# Fitting a nanobody to the helix and strand of ParE

A glutamate stands out among the largely nonpolar residues on one helix of ParE, the toxin of a Methylobacterium type II toxin-antitoxin system (parDE). This helix and a neighbouring strand formed the site for a designed nanobody.

Target sequence: MLRNPRGAANVEADIQTAIGRLSVHPFSGRAQGEAGVRKAVSSRYRYRVFYAVDNAASVVQVLAILHPSRQS

Starting nanobody: QVQLVESGGGMVQPGGSLRLSCAASGFSFRYFSMSWVRRAPGKGPEWVSTINALEGTTSYADSVKGRFTISRDNAKNTLYLQMNSLKPEDTALYYCARGFGFLSITNYSHWGQGTQVTVSS

The predicted pose of the binder on its target:
Amino acid sequence: MLRNPRGAANVEADIQTAIGRLSVHPFSGRAQGEAGVRKAVSSRYRYRVFYAVDNAASVVQVLAILHPSRQS
Amino acid sequence: QVQLVESGGGMVQPGGSLRLSCAASGFSFRYFSMSWVRRAPGKGPEWVSTINALEGTTSYADSVKGRFTISRDNAKNTLYLQMNSLKPEDTALYYCARGFGFLSITNYSHWGQGTQVTVSS
Repeated sequence: MLRNPRGAANVEADIQTAIGRLSVHPFSGRAQGEAGVRKAVSSRYRYRVFYAVDNAASVVQVLAILHPSRQS
Repeated sequence: QVQLVESGGGMVQPGGSLRLSCAASGFSFRYFSMSWVRRAPGKGPEWVSTINALEGTTSYADSVKGRFTISRDNAKNTLYLQMNSLKPEDTALYYCARGFGFLSITNYSHWGQGTQVTVSS
């Protein structure tokens, strides 16, 4: 958890922006080895957003948000 | 079908310890962040801890830091919560949830039925 409240808000906004882009471009993330799982990266803080596209429901489901300090 | 089955709850005195387990099936467990969420009597759900997918990075609510340890075994599709130095305030129904709490961002897609933890003299 970030100690700086402004830093935490900036991280949250960055991730929300990344998730928002997936709503418009759901297949823009990189496909992973598991079928249906994709990865996007937030623009500023480089958080990895793992998600799935549910075509039947027309939704993007966020599965995990991983800190950038560990390489995939 | 996603299944999450919690176990390990029980009655314990203040200062005691319990270890909760959550058996997961029906999905690629390692790709999902997993959380413990608790619901005390008369209260809404409270996020306790999350362990991220793949890397295993952990986070905790301030009320449990230093006392609780979340872990996972991806080979066994199992999530754990080691609870030490238990307090009466920890009394709650503890749920295993597929998903995460991160700052104000939450996303829980599936829940178990919960396991009761009761801490009383």

Every structure and binding effect described here was computed, not measured. Numbering runs sequentially along each chain and follows no antibody scheme. Each variant was made from the best design so far, the incumbent.

In the starting model, the nanobody's CDR1 and CDR2 loops lay along the target strand around L63 to L66, while CDR3 reached from that strand to the helix bearing the glutamate, E12.

## The strand edge and the adjoining helix

Y31F+S33A+S109A was predicted to be detrimental to binding relative to the starting design. Binder Y31 had rested against target E34, V37 and F50, S33 had shared a backbone hydrogen bond with target L63, and S109 had grazed target Q61. Each mutation removed a hydroxyl group, but the variant could not be placed reliably, so which removal mattered was unclear.

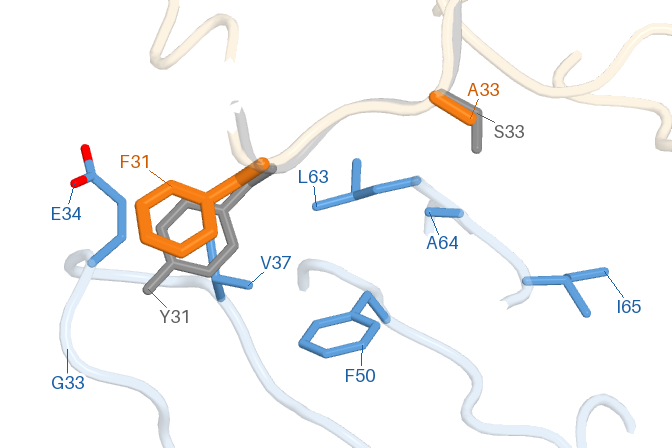
Y31F+S33A overlaid on the earlier pose near target E34, V37, F50 and L63, with old side chains gray, new ones orange and target residues blue. These views use one predicted model apiece and draw its polar contacts as dashes; the text follows the consensus of the predictions, so the two can differ.

Binding was evaluated for E55S+R98S, which hurt it in the model. Binder E55 had formed a salt bridge with target R48 and touched L66, while R98 only brushed target Q61. No dependable pose emerged. Losing the ion pair may have contributed, as may a change in support at the base of CDR3.

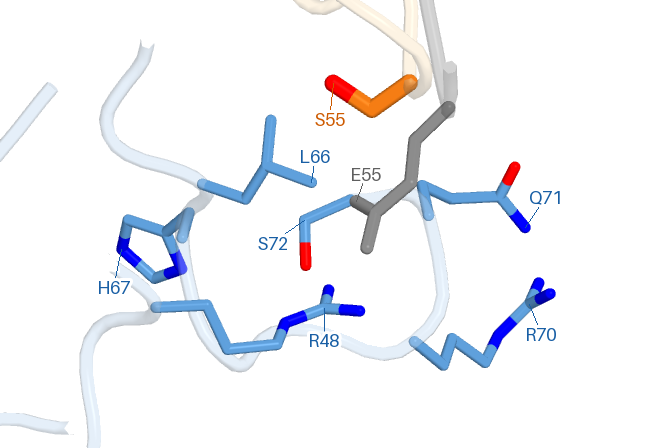
E55S beside target R48, L66 and R70.

The calculation for S33A+A53G+L103R gave far tighter binding, and this variant became the incumbent. The pose shifted. Binder A33 kept its backbone hydrogen bond to target L63, and G53 added a second where alanine had scarcely reached the target. Glycine, lacking a side chain, may have eased that approach. Binder R103 lay against target A8 and E12, giving up leucine's contact with V11 but bringing a positive charge near the glutamate.

Elsewhere, binder F32 met target Q61, N52 met target A64, and S104 gained a backbone hydrogen bond with target E12. Binder E55 lost its salt bridge, and Y31 and F100 lost some packing. No single mutation could be credited with the gain.

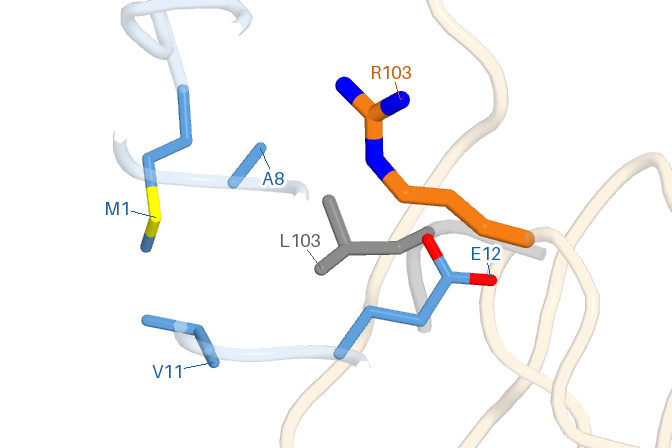
L103R beside target A8, V11 and E12.

S59Y+S104T was predicted to be highly beneficial relative to the incumbent, and both mutations were carried forward. Binder S59 had made no steady contact, whereas the longer tyrosine reached the backbone of target I65 with a hydrogen bond. T104 preserved both of serine's hydrogen bonds to target E12 and added packing, as suits a residue with the same hydroxyl plus a methyl group. Binder R30 also gained a salt bridge with target E34. Either mutation, or both, could have produced the improvement.

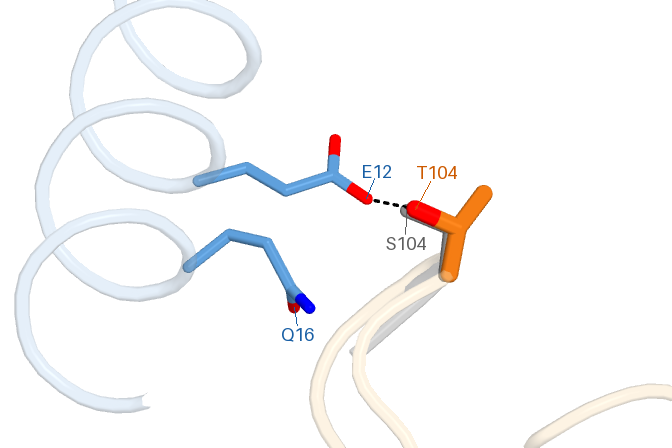
S104T beside target E12 and Q16.

## The strand around target I65 and L66

When evaluated, N52Q+E55L badly hurt predicted binding. In the incumbent, binder N52 lay against target A64 and hydrogen-bonded to the backbone of I65, while E55 touched target L66. The variant had no convincing placement. Glutamine's extra methylene may have pushed the amide past its partner, although the charge lost at position 55 offered another explanation.

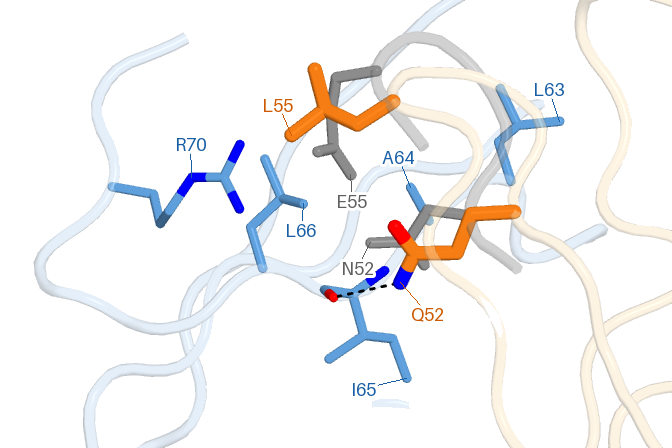
N52Q+E55L along target L63 to L66.

Much weaker binding was computed for E55K+T104N+S109D. The mutations reversed a charge beside target L66, replaced the hydroxyl bonded to target E12, and put an acid near target Q61. Disturbing the threonine's close fit was a plausible cost, but without a trustworthy pose the three effects could not be separated.

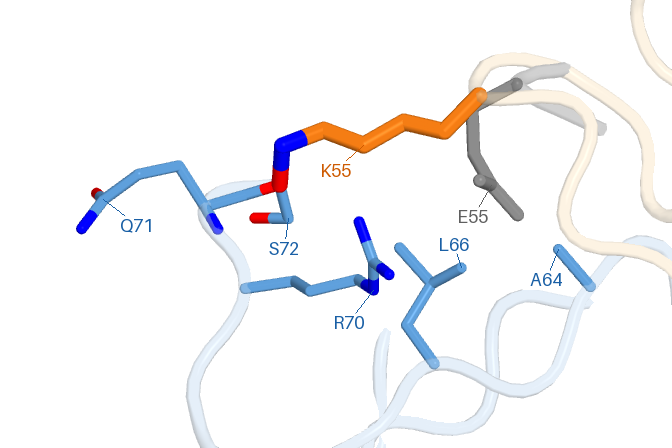
E55K near target A64, L66 and R70.

R30V+F100V was likely, by prediction, to be strongly detrimental. Binder R30 had paired with target E34, and F100 had covered target V62 and I65. Valine can supply neither arginine's charge nor phenylalanine's broad nonpolar surface, so either loss could explain why the model found no clear binding mode.

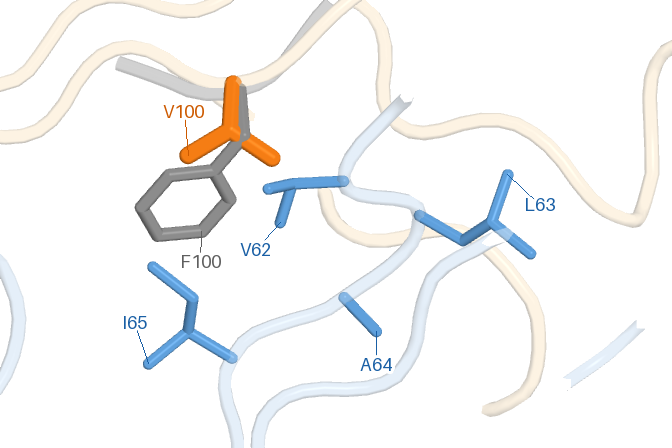
F100V against target V62 to I65.

## The helix face

Modelling of G53A+R103Y indicated that it hurt binding severely. Binder G53 had bonded to the backbone of target L63, and R103, besides touching target A8, formed a salt bridge with E12 in the incumbent. Tyrosine could not reproduce that ion pair, and alanine added bulk near the strand. The variant's own contacts remained uncertain.

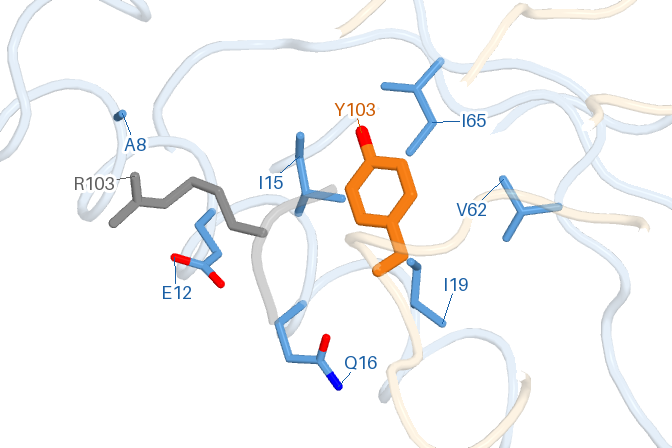
R103Y overlaid on the earlier pose near target A8, E12 and I15.

For R103Y+I105P, computed binding was far weaker. Binder I105 had nestled among target E12, I15 and Q16, and proline, which restricts the backbone, may have distorted this stretch of CDR3. Again no reliable pose was found. The shared R103Y came under suspicion, but it had not been tested alone.

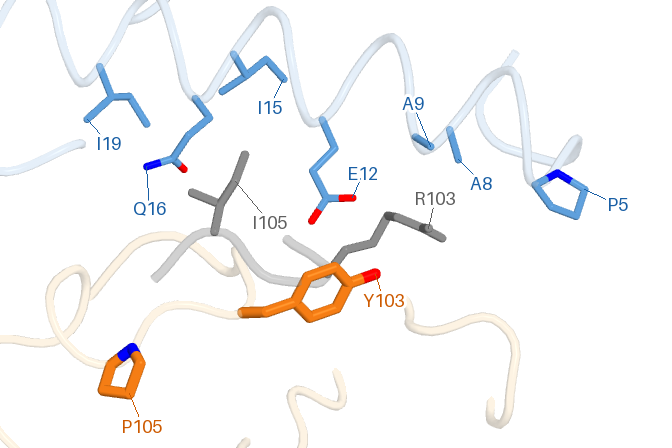
R103Y+I105P overlaid on the earlier pose along target A8, E12, I15 and Q16.

## The exposed backbone of loop and strand

Y31F+T57E+Y59S was expected to be very detrimental relative to the incumbent. Binder Y31 had hydrogen-bonded to the backbone of target G36 and touched target E34, V37, A52 and L63; phenylalanine kept only the E34 contact. S59 lost the bond to target I65, and binder E55 and T104 also lost contacts. E57 gained a salt bridge with target R70, where threonine had merely skimmed L66, but this apparently could not repay the loss of two tyrosine hydrogen bonds and the surrounding packing.

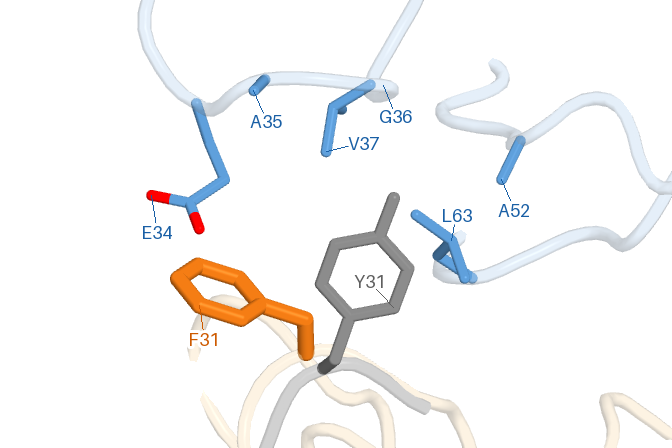
Y31F among target E34, G36, V37, A52 and L63.

Binding was evaluated for I105V+N107I, which greatly hurt the predicted affinity. The smaller V105 no longer reached target I15. Binder N107 had hydrogen-bonded to the backbone of target V60 and V62, whereas isoleucine, with no polar side-chain atoms, leaned on target I19 instead. The salt bridge from binder R30 also disappeared. A new hydrophobic contact seemed a poor exchange for a well-placed amide.

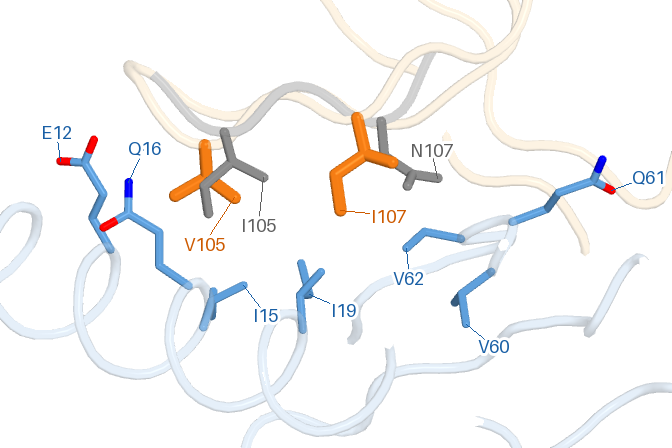
I105V+N107I between target I15, I19, V60 and V62.

The calculation for G53P+E55D+N107T gave much weaker binding, with no well-defined complex. Proline lacks a backbone NH and cannot adopt many of glycine's conformations, which may have broken the pairing with target L63. The shorter D55 and T107 might also have fallen short of their former partners, target L66 and the V60 and V62 backbone respectively.

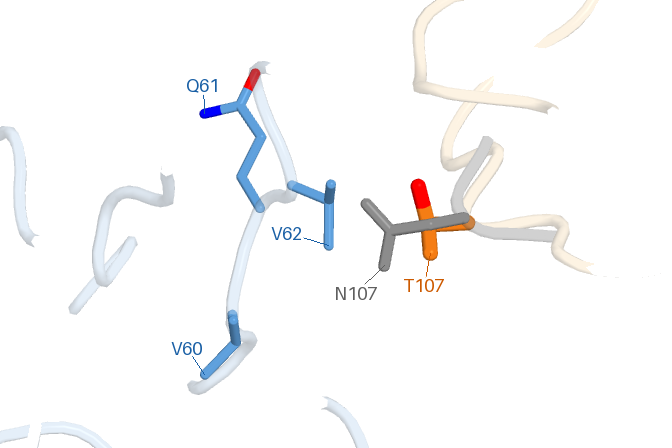
N107T beside target V60, Q61 and V62.

## The surface spanning helix and strand

I105L+S109L was predicted to be strongly detrimental. Binder L105 kept isoleucine's helix contacts, reached target I19 and made a backbone hydrogen bond with E12. L109 settled against target V59 and Q61, where serine had made only glancing contact. Only the packing of binder T104 against target E12 was lost, so the contacts did not explain so large a decline.

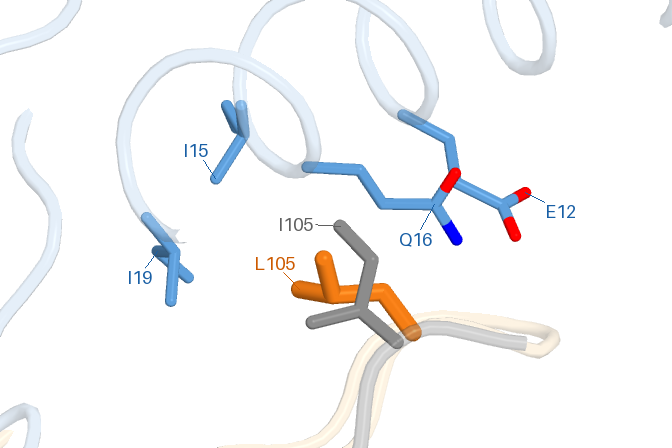
I105L beside target E12, I15, Q16 and I19.

On evaluation, G53A+Y59S+R103G hurt modelled binding sharply. Binder A53 retained the backbone bond to target L63, showing that this bond did not strictly require glycine. However, S59 lost its link to target I65, G103 hardly met target E12, and binder R30 lost its salt bridge. Those missing interactions were the likelier cause.

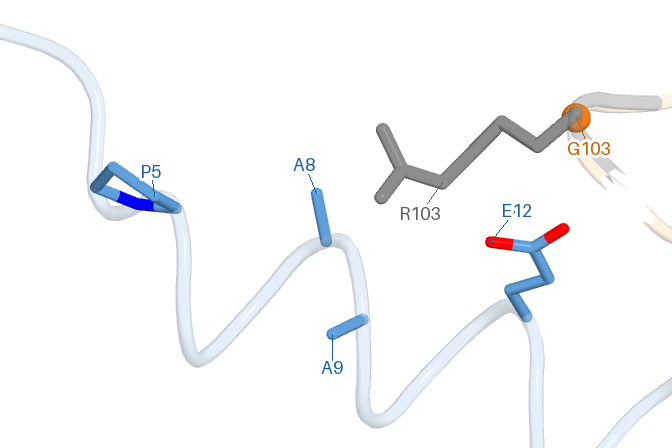
R103G near target P5, A8, A9 and E12.

Far weaker binding was computed for A33K+T104R. Binder A33 had sat directly against target L63, and T104 had fitted closely against target E12. The variant could not be positioned with confidence, perhaps because long side chains crowded these snug sites, even though arginine's charge complemented the glutamate.

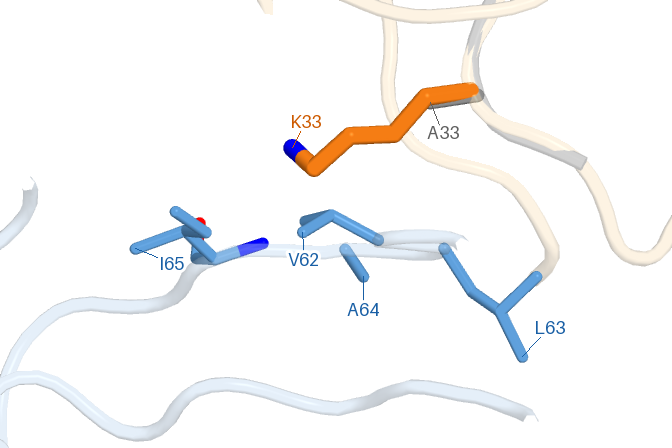
A33K overlaid on the earlier pose beside target V62 to I65.

F32W+F100Y+R103E was expected to be highly detrimental relative to the incumbent. It enlarged the binder rings that had touched target L63, V62 and I65, and replaced the partner of target E12 with a like charge. Crowding and repulsion were both reasonable inferences, but no credible pose was available to distinguish them.

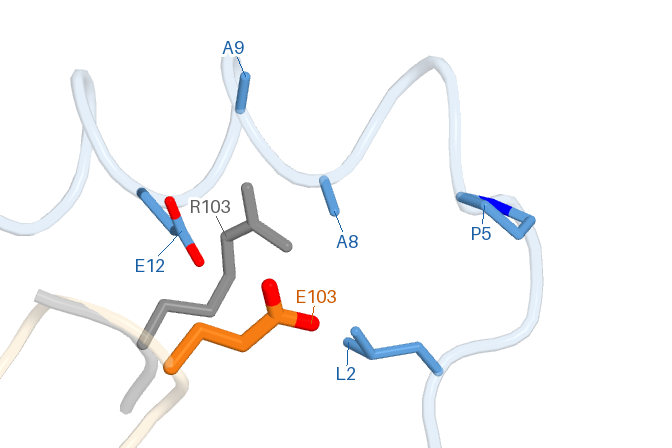
R103E near target A8, A9 and E12.

## The whole interface

The best design overall carried S33A+A53G+S59Y+L103R+S104T. Its interface was modelled with confidence, and it was predicted to bind far better than the starting nanobody.

Final sequence: QVQLVESGGGMVQPGGSLRLSCAASGFSFRYFAMSWVRRAPGKGPEWVSTINGLEGTTYYADSVKGRFTISRDNAKNTLYLQMNSLKPEDTALYYCARGFGFRTITNYSHWGQGTQVTVSS

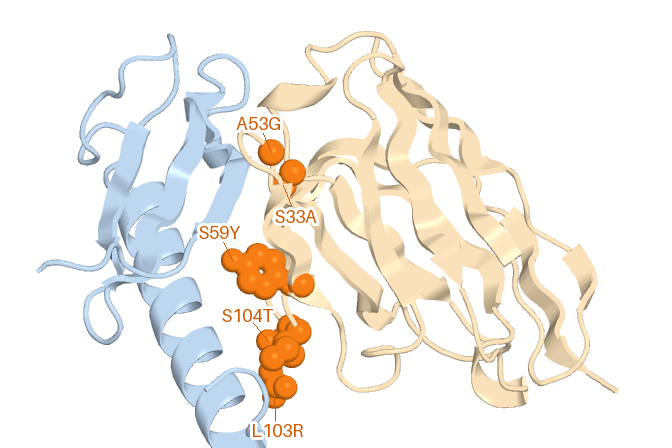
The final complex, with the target pale blue, the binder pale orange and side chains that differ from the start as orange spheres.

Along the target strand, the predictions favored hydrogen bonds to exposed backbone. The small binder residues A33 and G53 paired with target L63, while the amides of N52 and N107 and the hydroxyl of Y59 reached the backbone on either side. Binder Y31 did likewise at the target's G36 loop. Nonpolar cover came from binder F32, L54 and F100, with E55 resting on target L66 and R30 pairing with target E34.

At the helix, the predictions favored surrounding target E12 with a positive side chain at binder position 103, a compact hydroxyl-bearing one at 104 and isoleucine at 105. They disfavored variants that put long side chains at 33 and 104, introduced proline at 53 or 105, removed the charge at 103, or traded backbone hydrogen bonds for new contacts elsewhere. Because every variant combined mutations, these preferences for individual positions remained inferences.